A binder for this site on the ParB-like nuclease domain-containing protein from Pseudomonadota faced a mixed chemical problem. The site's strands and loops placed leucine, isoleucine and valine side chains beside an asparagine and exposed backbone groups. Burying nonpolar surface is generally favorable, but polar groups buried along with it need partners to replace the water they lose.

The target sequence was: MVSKGSDVTPEIIQKALQGDLAISGQNFVSLSAIQRYVDRLLKGDVAPPIKMVGNVIVDGNHRYIAAKILGRSPEVAPGTLSPSKAGQTKSVSDVKIDLVDWGNR

The starting binder, a nanobody of 123 residues, was: QVQLQESGGGLVQPGGSLRLSCAASGFTDDNVSLNWVRQAPGEGREWVSSINVRYSSTYYADSVKGRFTIARDNVKNTLYLLMDSLKSDDTAVYYCARITPGSSARNPGGVSWGQGTQVTVSS

A model of the two together, with the target as the first chain:
Amino acid sequence: MVSKGSDVTPEIIQKALQGDLAISGQNFVSLSAIQRYVDRLLKGDVAPPIKMVGNVIVDGNHRYIAAKILGRSPEVAPGTLSPSKAGQTKSVSDVKIDLVDWGNR
Amino acid sequence: QVQLQESGGGLVQPGGSLRLSCAASGFTDDNVSLNWVRQAPGEGREWVSSINVRYSSTYYADSVKGRFTIARDNVKNTLYLLMDSLKSDDTAVYYCARITPGSSARNPGGVSWGQGTQVTVSS
Repeated sequence: MVSKGSDVTPEIIQKALQGDLAISGQNFVSLSAIQRYVDRLLKGDVAPPIKMVGNVIVDGNHRYIAAKILGRSPEVAPGTLSPSKAGQTKSVSDVKIDLVDWGNR
Repeated sequence: QVQLQESGGGLVQPGGSLRLSCAASGFTDDNVSLNWVRQAPGEGREWVSSINVRYSSTYYADSVKGRFTIARDNVKNTLYLLMDSLKSDDTAVYYCARITPGSSARNPGGVSWGQGTQVTVSS
């Protein structure tokens, strides 16, 4: 379990997502964005719901992963699929981790 | 109650083909996905393919794209996985699964599993 002020690492992310059945339309996620969401959640901030269609995350990949790192269930709302996301999918556990800061996505 | 029952597994040589079937019944909500998930000996479960019930959109893991096709027969309430160009790495128990939004974040009520059907690819 990650505590306040502790660094999120790729190894922590991979462990949190082991065997996860959610799928993503993204090839990469940002380590720094995940870290910021983890920090916000540990401060008691309420994250916006993620959006899903079936098991596809259509919005909120970083928020989903941050919640999983903390052993929490993210809030989920129904989403819609766009054609561009429907064509590129993989298990969330297979999404690559980008060390470049994407900002708060 | 949701009921899922797989069939169609077997022994096949590399390069061969199989069609898996899953009889799926007992659900009314269409904001779900029907999925194939496989588990090789000594390994964790691996998502293979999905079809969304509401949108009929299909999704594939990179490892199976171009070789596997997921399809659904709404009249028979049957999910299929058409597997072509099979490789030894495809050897696994294949499960049919119904997944609702958020069920991967919650354990018990959001994923319904079949019993699995064995696929063995060996020369």

Numbering runs sequentially along each chain and follows no antibody scheme. All structures and outcomes here were computed from predicted models of the interface, and none was measured. Each mutant was built from and compared with the reference, the best design up to that point.

In the starting model, binder residues V37, I99 and W113 gathered around target L21, while binder W47 and Y59 covered target I23. Binder S33 and N35 hydrogen-bonded to target N55.

## Mutant 1: A105T

Relative to the reference, the CDR3 mutant A105T was predicted to bind about the same. Alanine had rested against target S73, with a backbone hydrogen bond to it. Threonine gave these up and lay against target M52, Y64 and P74, apparently an even trade. The swap was not kept.

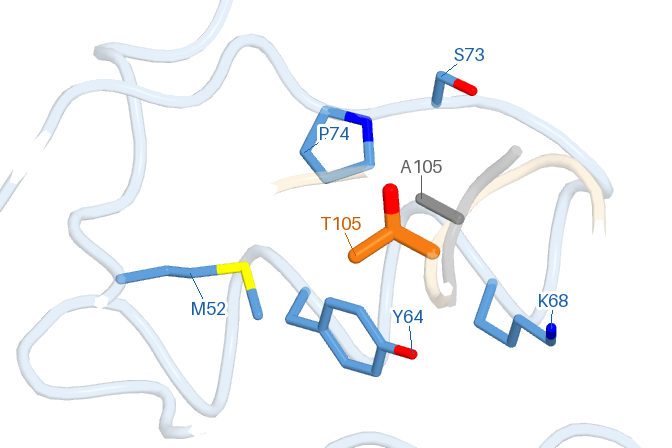
A105T is shown with the old side chain in gray, the new one in orange, and target M52, Y64, K68, S73 and P74 in blue. Dashes in these pictures mark polar contacts in a single prediction; the discussion ignores those that don't recur across predictions.

## Mutant 2: S50D and G102A

What S50D and G102A did together was reduce predicted binding. Binder S50 in CDR2 had grazed target I23 and N55, and G102 in CDR3 had grazed target V76. The mutant could not be placed reliably and was discarded. A partly buried aspartate may have been costly, but the two swaps were not separated.

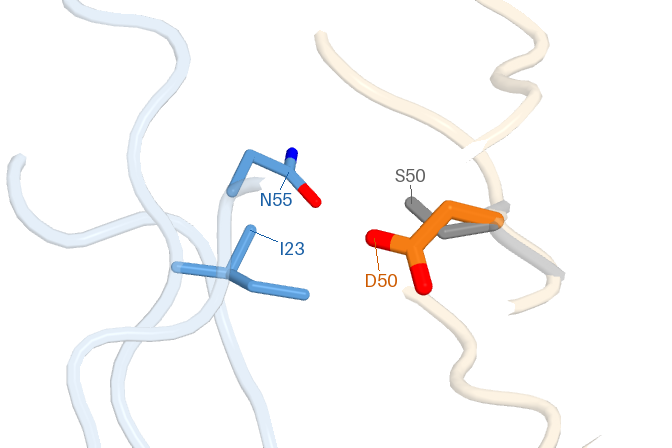
S50D is overlaid on the earlier pose beside target I23 and N55.

## Mutant 3: Y55S

The CDR2 swap Y55S was examined next, and modelled binding was diminished by it. Tyrosine had covered target V53 and L81, whereas the serine mutant had no dependable pose. Serine was probably too small and polar to shield those hydrophobic side chains, and tyrosine stayed.

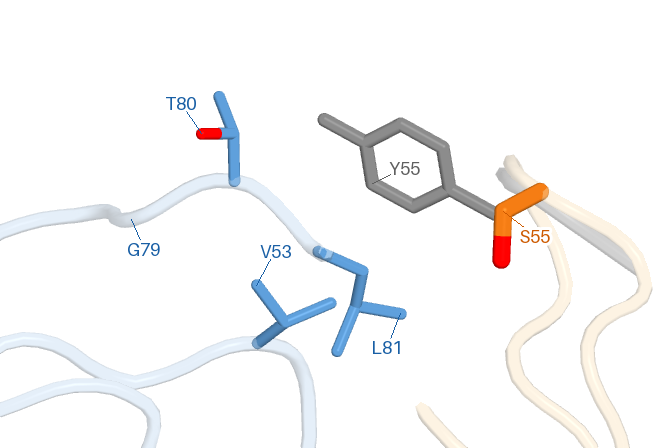
Y55S is overlaid on the earlier pose near target V53, G79, T80 and L81.

## Mutant 4: I99Y and S104Y

The CDR3 swaps I99Y and S104Y made a binder predicted to be equivalent to the reference. Y99 preserved isoleucine's contacts with target L21 and N55 and added M52, while position 104 exchanged a faint contact with target M52 for one with S73. Binder S33 and V111 gained packing against target N55 and L21 respectively, but binder Y55 lost target L81. Gains and losses may have cancelled, and neither swap was kept.

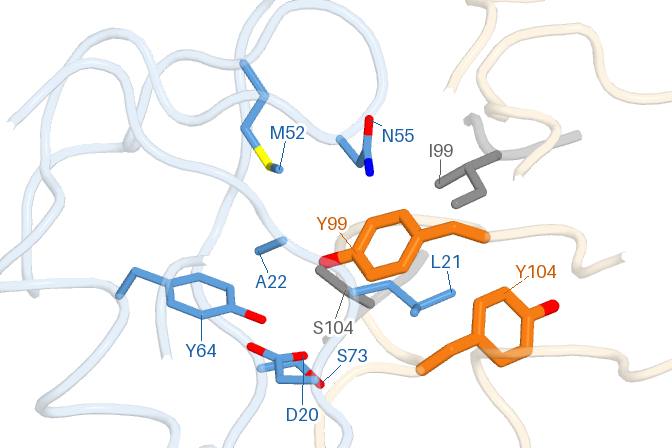
I99Y and S104Y are shown among target residues including L21, M52, N55 and S73.

## Mutant 5: N31L and R106N

When N31L and R106N were assessed, the mutant performed like the reference in the predictions. In CDR1, N31 had only brushed target V53, G54 and P78; L31 formed a hydrogen bond with G54 that used just the two backbones. In CDR3, position 106 moved from the fringe of target S73 to that of A16 and K68. Both swaps were set aside.

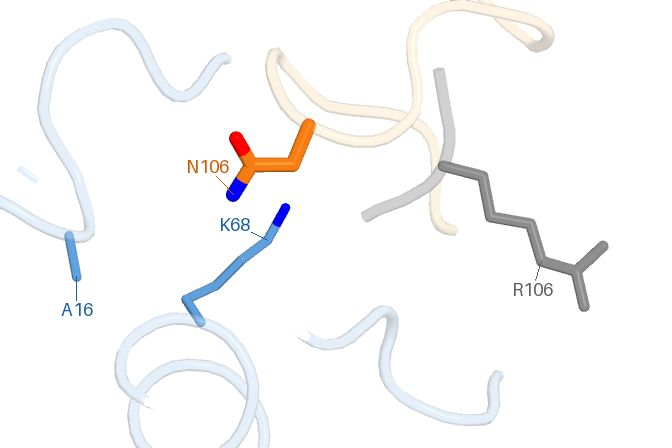
R106N is shown near target A16 and K68, with the old binder overlaid on the new pose.

## Mutant 6: G102Y

Compared with the reference, G102Y was expected to bind about as well. Glycine and tyrosine each made only glancing contact with target V76, so the added ring apparently buried little surface. Glycine was retained.

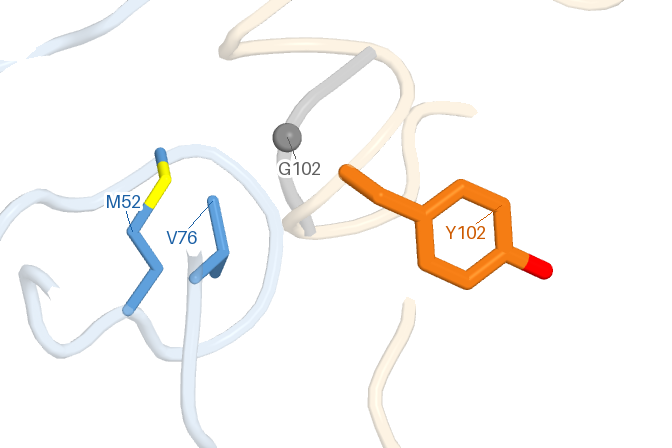
G102Y is shown beside target M52 and V76.

## Mutant 7: N52L and A105T

The effect of N52L and A105T was a large boost in predicted binding. In CDR2, N52 had scarcely reached target V53 and G54, whereas leucine packed against the strand residues V53 and V56. Position 105 left target S73 for V76. Binder Y55 also gained a hydrogen bond to the backbone of target L81, and binder Y59 lost target A86.

Since A105T alone had changed little, leucine was the likelier cause, although the swaps may have cooperated. It replaced a polar amide with a hydrocarbon suited to two valines. This double mutant became the reference.

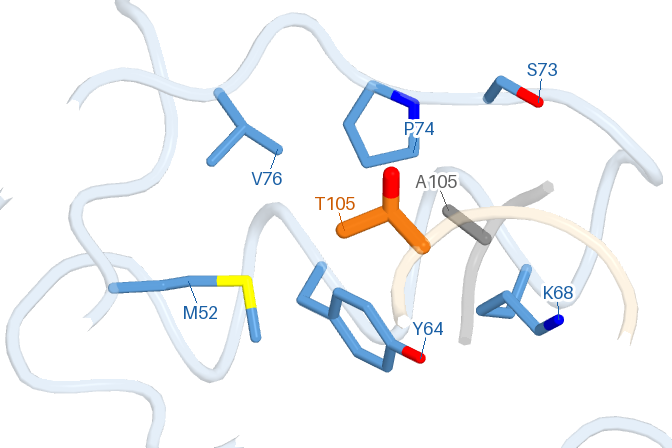
A105T is shown among target residues including M52, Y64, S73 and V76.

## Mutant 8: S57L and Y59F

The CDR2 swaps S57L and Y59F were examined together, and computed binding was essentially unaffected. S57 had skimmed target L81, and leucine settled against A86. F59 kept target I23 and T89 but traded V56 for A86, while binder S33 gained packing on target G54. The rearrangement offered no evident advantage and was not adopted.

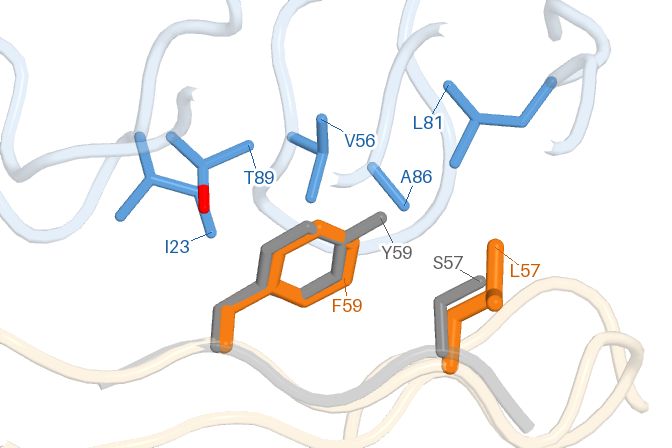
S57L and Y59F are shown with target I23, V56, L81, A86 and T89.

## Mutant 9: S33D and T100N

Relative to the reference, S33D and T100N made a far poorer predicted binder. S33 in CDR1 had hydrogen-bonded to both the side chain and backbone of target N55, while T100 in CDR3 lay at the edge of target G54. The mutant had no reliable pose and was rejected. Aspartate cannot donate a hydrogen bond as serine's hydroxyl does, which suggested a cause, though this pair alone could not establish it.

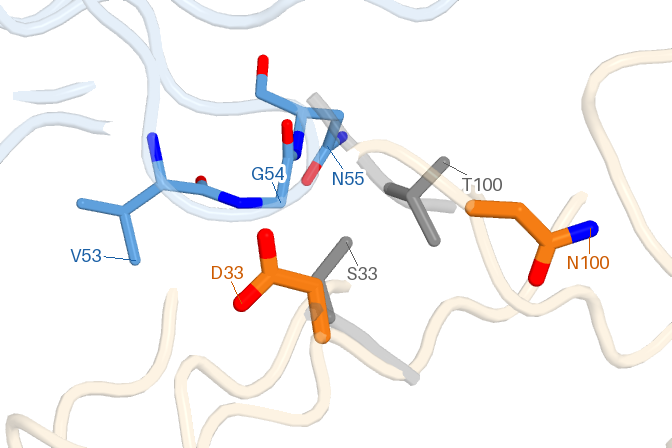
S33D and T100N are overlaid on the earlier pose near target V53, G54 and N55.

## Mutant 10: T100E

On assessment, T100E matched the reference in predicted binding. Glutamate, like threonine, hardly met target G54, so its charge could probably remain in water. The reference was unchanged.

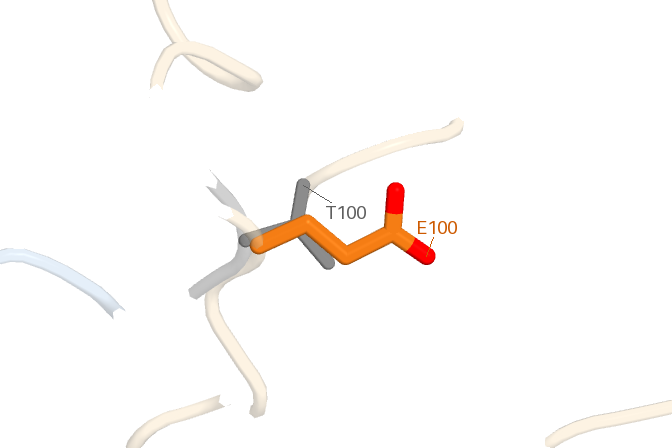
T100E is shown with no target residue close enough to draw.

## Mutant 11: T100N

On its own, T100N was predicted to bind much as the reference did. Threonine's marginal contact with target G54 gave way to no consistent contact, and the swap was not kept. Its harmlessness here pointed to S33D as the main liability in mutant 9.

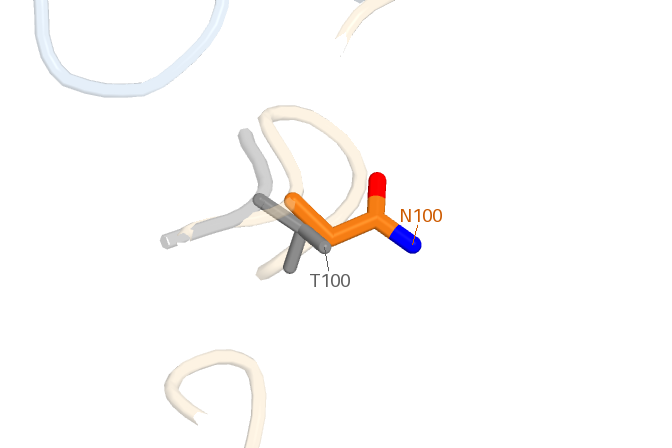
T100N is shown without target residues, none being near enough to draw.

## Mutant 12: Y59F

What Y59F did, in essence, was leave modelled binding as it was. Phenylalanine kept tyrosine's packing against target I23, V56 and T89 and added A86. The ring therefore seemed to matter more than the hydroxyl, and the reference kept its tyrosine.

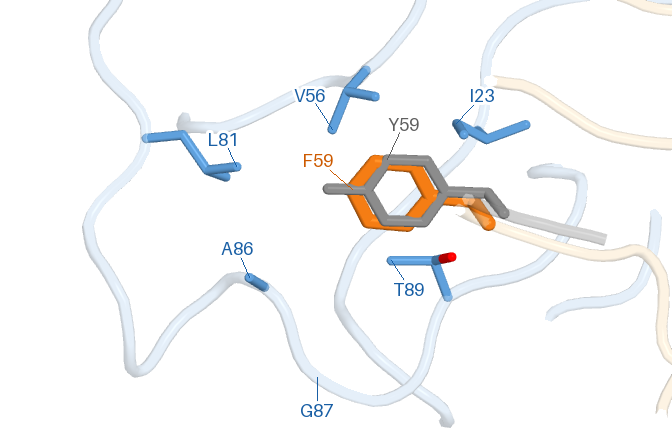
Y59F is shown among target residues including I23, V56, A86 and T89.

## Mutant 13: I99Q

When I99Q was examined, predicted binding was greatly diminished. Isoleucine had pressed against target L21 and N55, and with glutamine no bound arrangement could be trusted. A polar amide probably fitted poorly in the hydrophobic cluster around target L21. The swap was discarded.

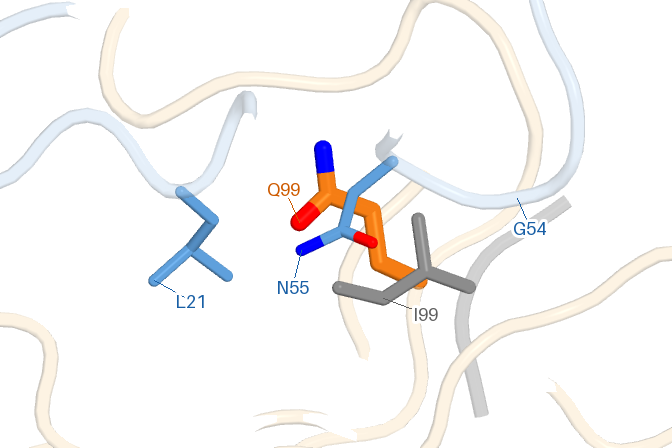
I99Q is shown near target L21, G54 and N55.

## Mutant 14: N31F and I99T

N31F with I99T made the nanobody a far poorer binder than the reference in the models. Binder N31 had by now lain against target V53, and I99 against L21 and N55. The mutant's placement was uncertain, and it was dropped. A smaller, more polar residue at 99 was a plausible cause, given mutant 13, but N31F could not be excluded.

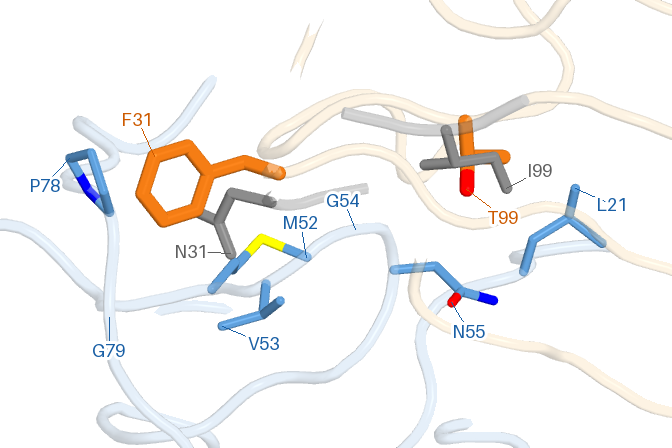
N31F and I99T are shown among target residues including L21, V53, N55 and P78.

## Mutant 15: Y55R

Y55R was assessed and underperformed the reference in predicted binding. Arginine preserved the hydrogen bond to the backbone of target L81 but lost tyrosine's packing on V53, T80 and L81. Binder Y59 regained target A86, apparently without making up the difference. As with Y55S, the missing ring seemed responsible, and tyrosine stayed.

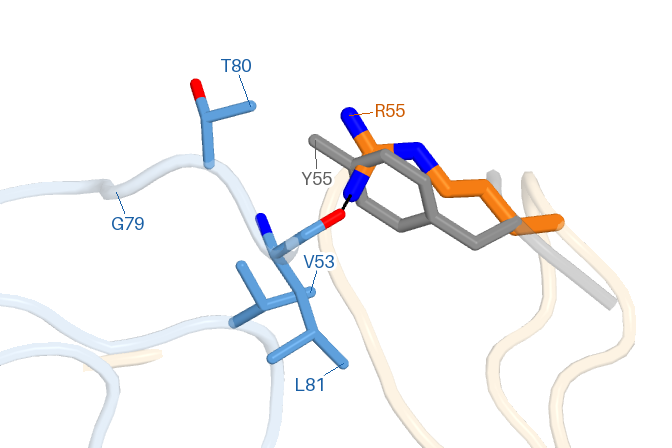
Y55R is shown beside target V53, G79, T80 and L81.

## Mutant 16: N35R and I99V

Relative to the reference, the mutant carrying N35R and I99V was expected to bind far worse. Binder N35 had hydrogen-bonded to target N55, which I99 also touched along with L21. No convincing pose emerged, and the pair was rejected. Arginine may have crowded the site, or valine may have left a gap; neither was tested alone.

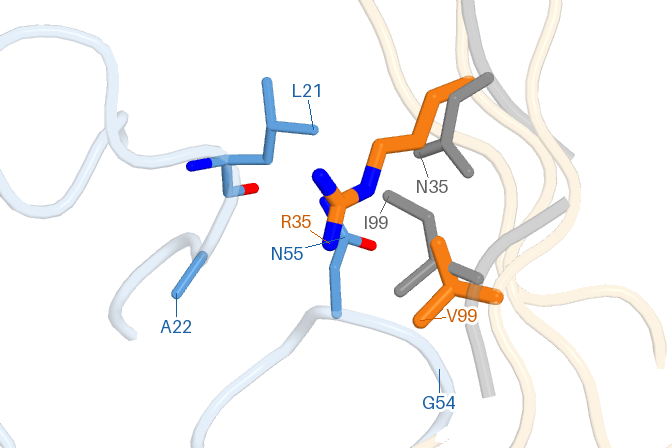
N35R and I99V are overlaid on the earlier pose near target L21, A22, G54 and N55.

## Mutant 17: S104T

What S104T did was boost predicted binding. Serine had lightly touched target M52, and threonine was equally peripheral to D20 and Y64, so its own contacts did not explain the gain. Elsewhere, binder P101 gained packing on target P78 and binder W47 lost target S91. The branched side chain may have adjusted the shape of CDR3. This mutant became the reference.

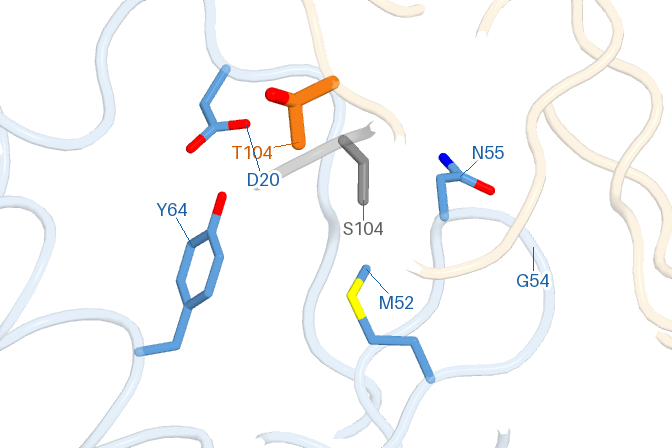
S104T is shown with target D20, M52, G54, N55 and Y64.

## Mutant 18: N31F and R106Q

N31F and R106Q were examined as a pair, and computed binding was little affected. Position 31 kept its backbone hydrogen bond with target G54 while shifting its packing from V53 to P78. Q106 lay against target S73, as arginine had. Neither swap was kept, but the tolerance of F31 strengthened the case against I99T in mutant 14.

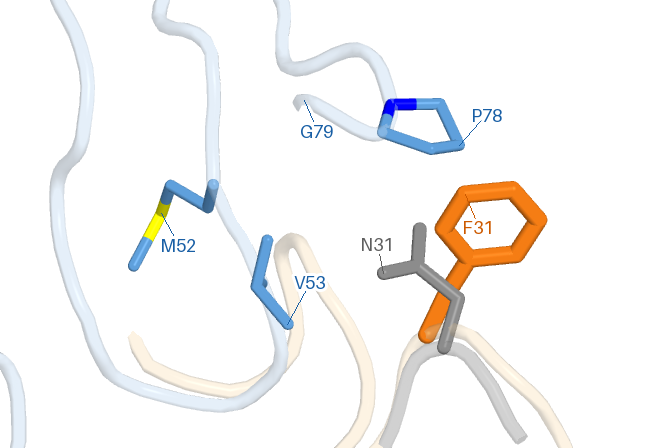
N31F is shown near target M52, V53, P78 and G79.

## The resulting design

The best design was mutant 17, which carried N52L, S104T and A105T and was predicted to bind far better than the start. Its sequence was: QVQLQESGGGLVQPGGSLRLSCAASGFTDDNVSLNWVRQAPGEGREWVSSILVRYSSTYYADSVKGRFTIARDNVKNTLYLLMDSLKSDDTAVYYCARITPGSTTRNPGGVSWGQGTQVTVSS

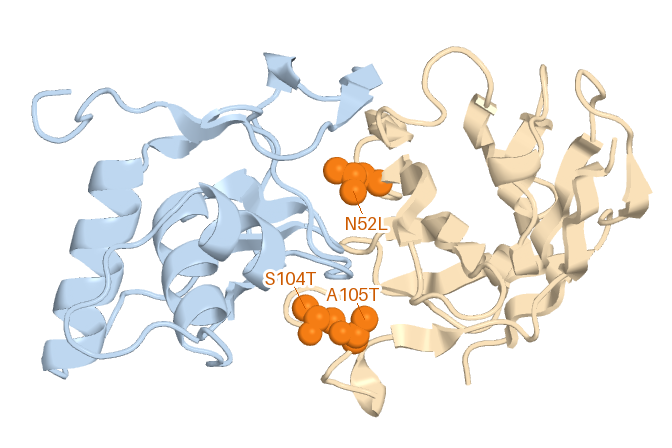
The whole complex is shown with the target in pale blue, the binder in pale orange, and the side chains changed from the start as orange spheres.

The final interface was modelled with moderate confidence. It included backbone hydrogen bonds from binder T58, Y60 and D62 to the target stretch from Q88 to V92, as well as framework packing by V37 and W113 on target L21 and by W47 on target I23. None of these binder positions was varied.

The predictions favored substantial hydrophobic side chains facing the target's nonpolar patches: leucine at 52 against target V53 and V56, tyrosine at 55 across target V53 and L81, and isoleucine at 99 against target L21. Tyrosine also appeared acceptable at 99, and either tyrosine or phenylalanine served at 59. Around target N55 they favored small, neutral hydrogen-bonding residues, most clearly serine at 33 and more tentatively S50 and N35, although the N35 bond was absent from the final model. Threonine was preferred to serine at 104, while the swaps tried at 31, 57, 100, 102 and 106 brought no evident gain.

The predictions argued against removing the ring at 55, putting glutamine or probably threonine at 99, and, on the evidence of paired swaps, bringing a charge up against target N55.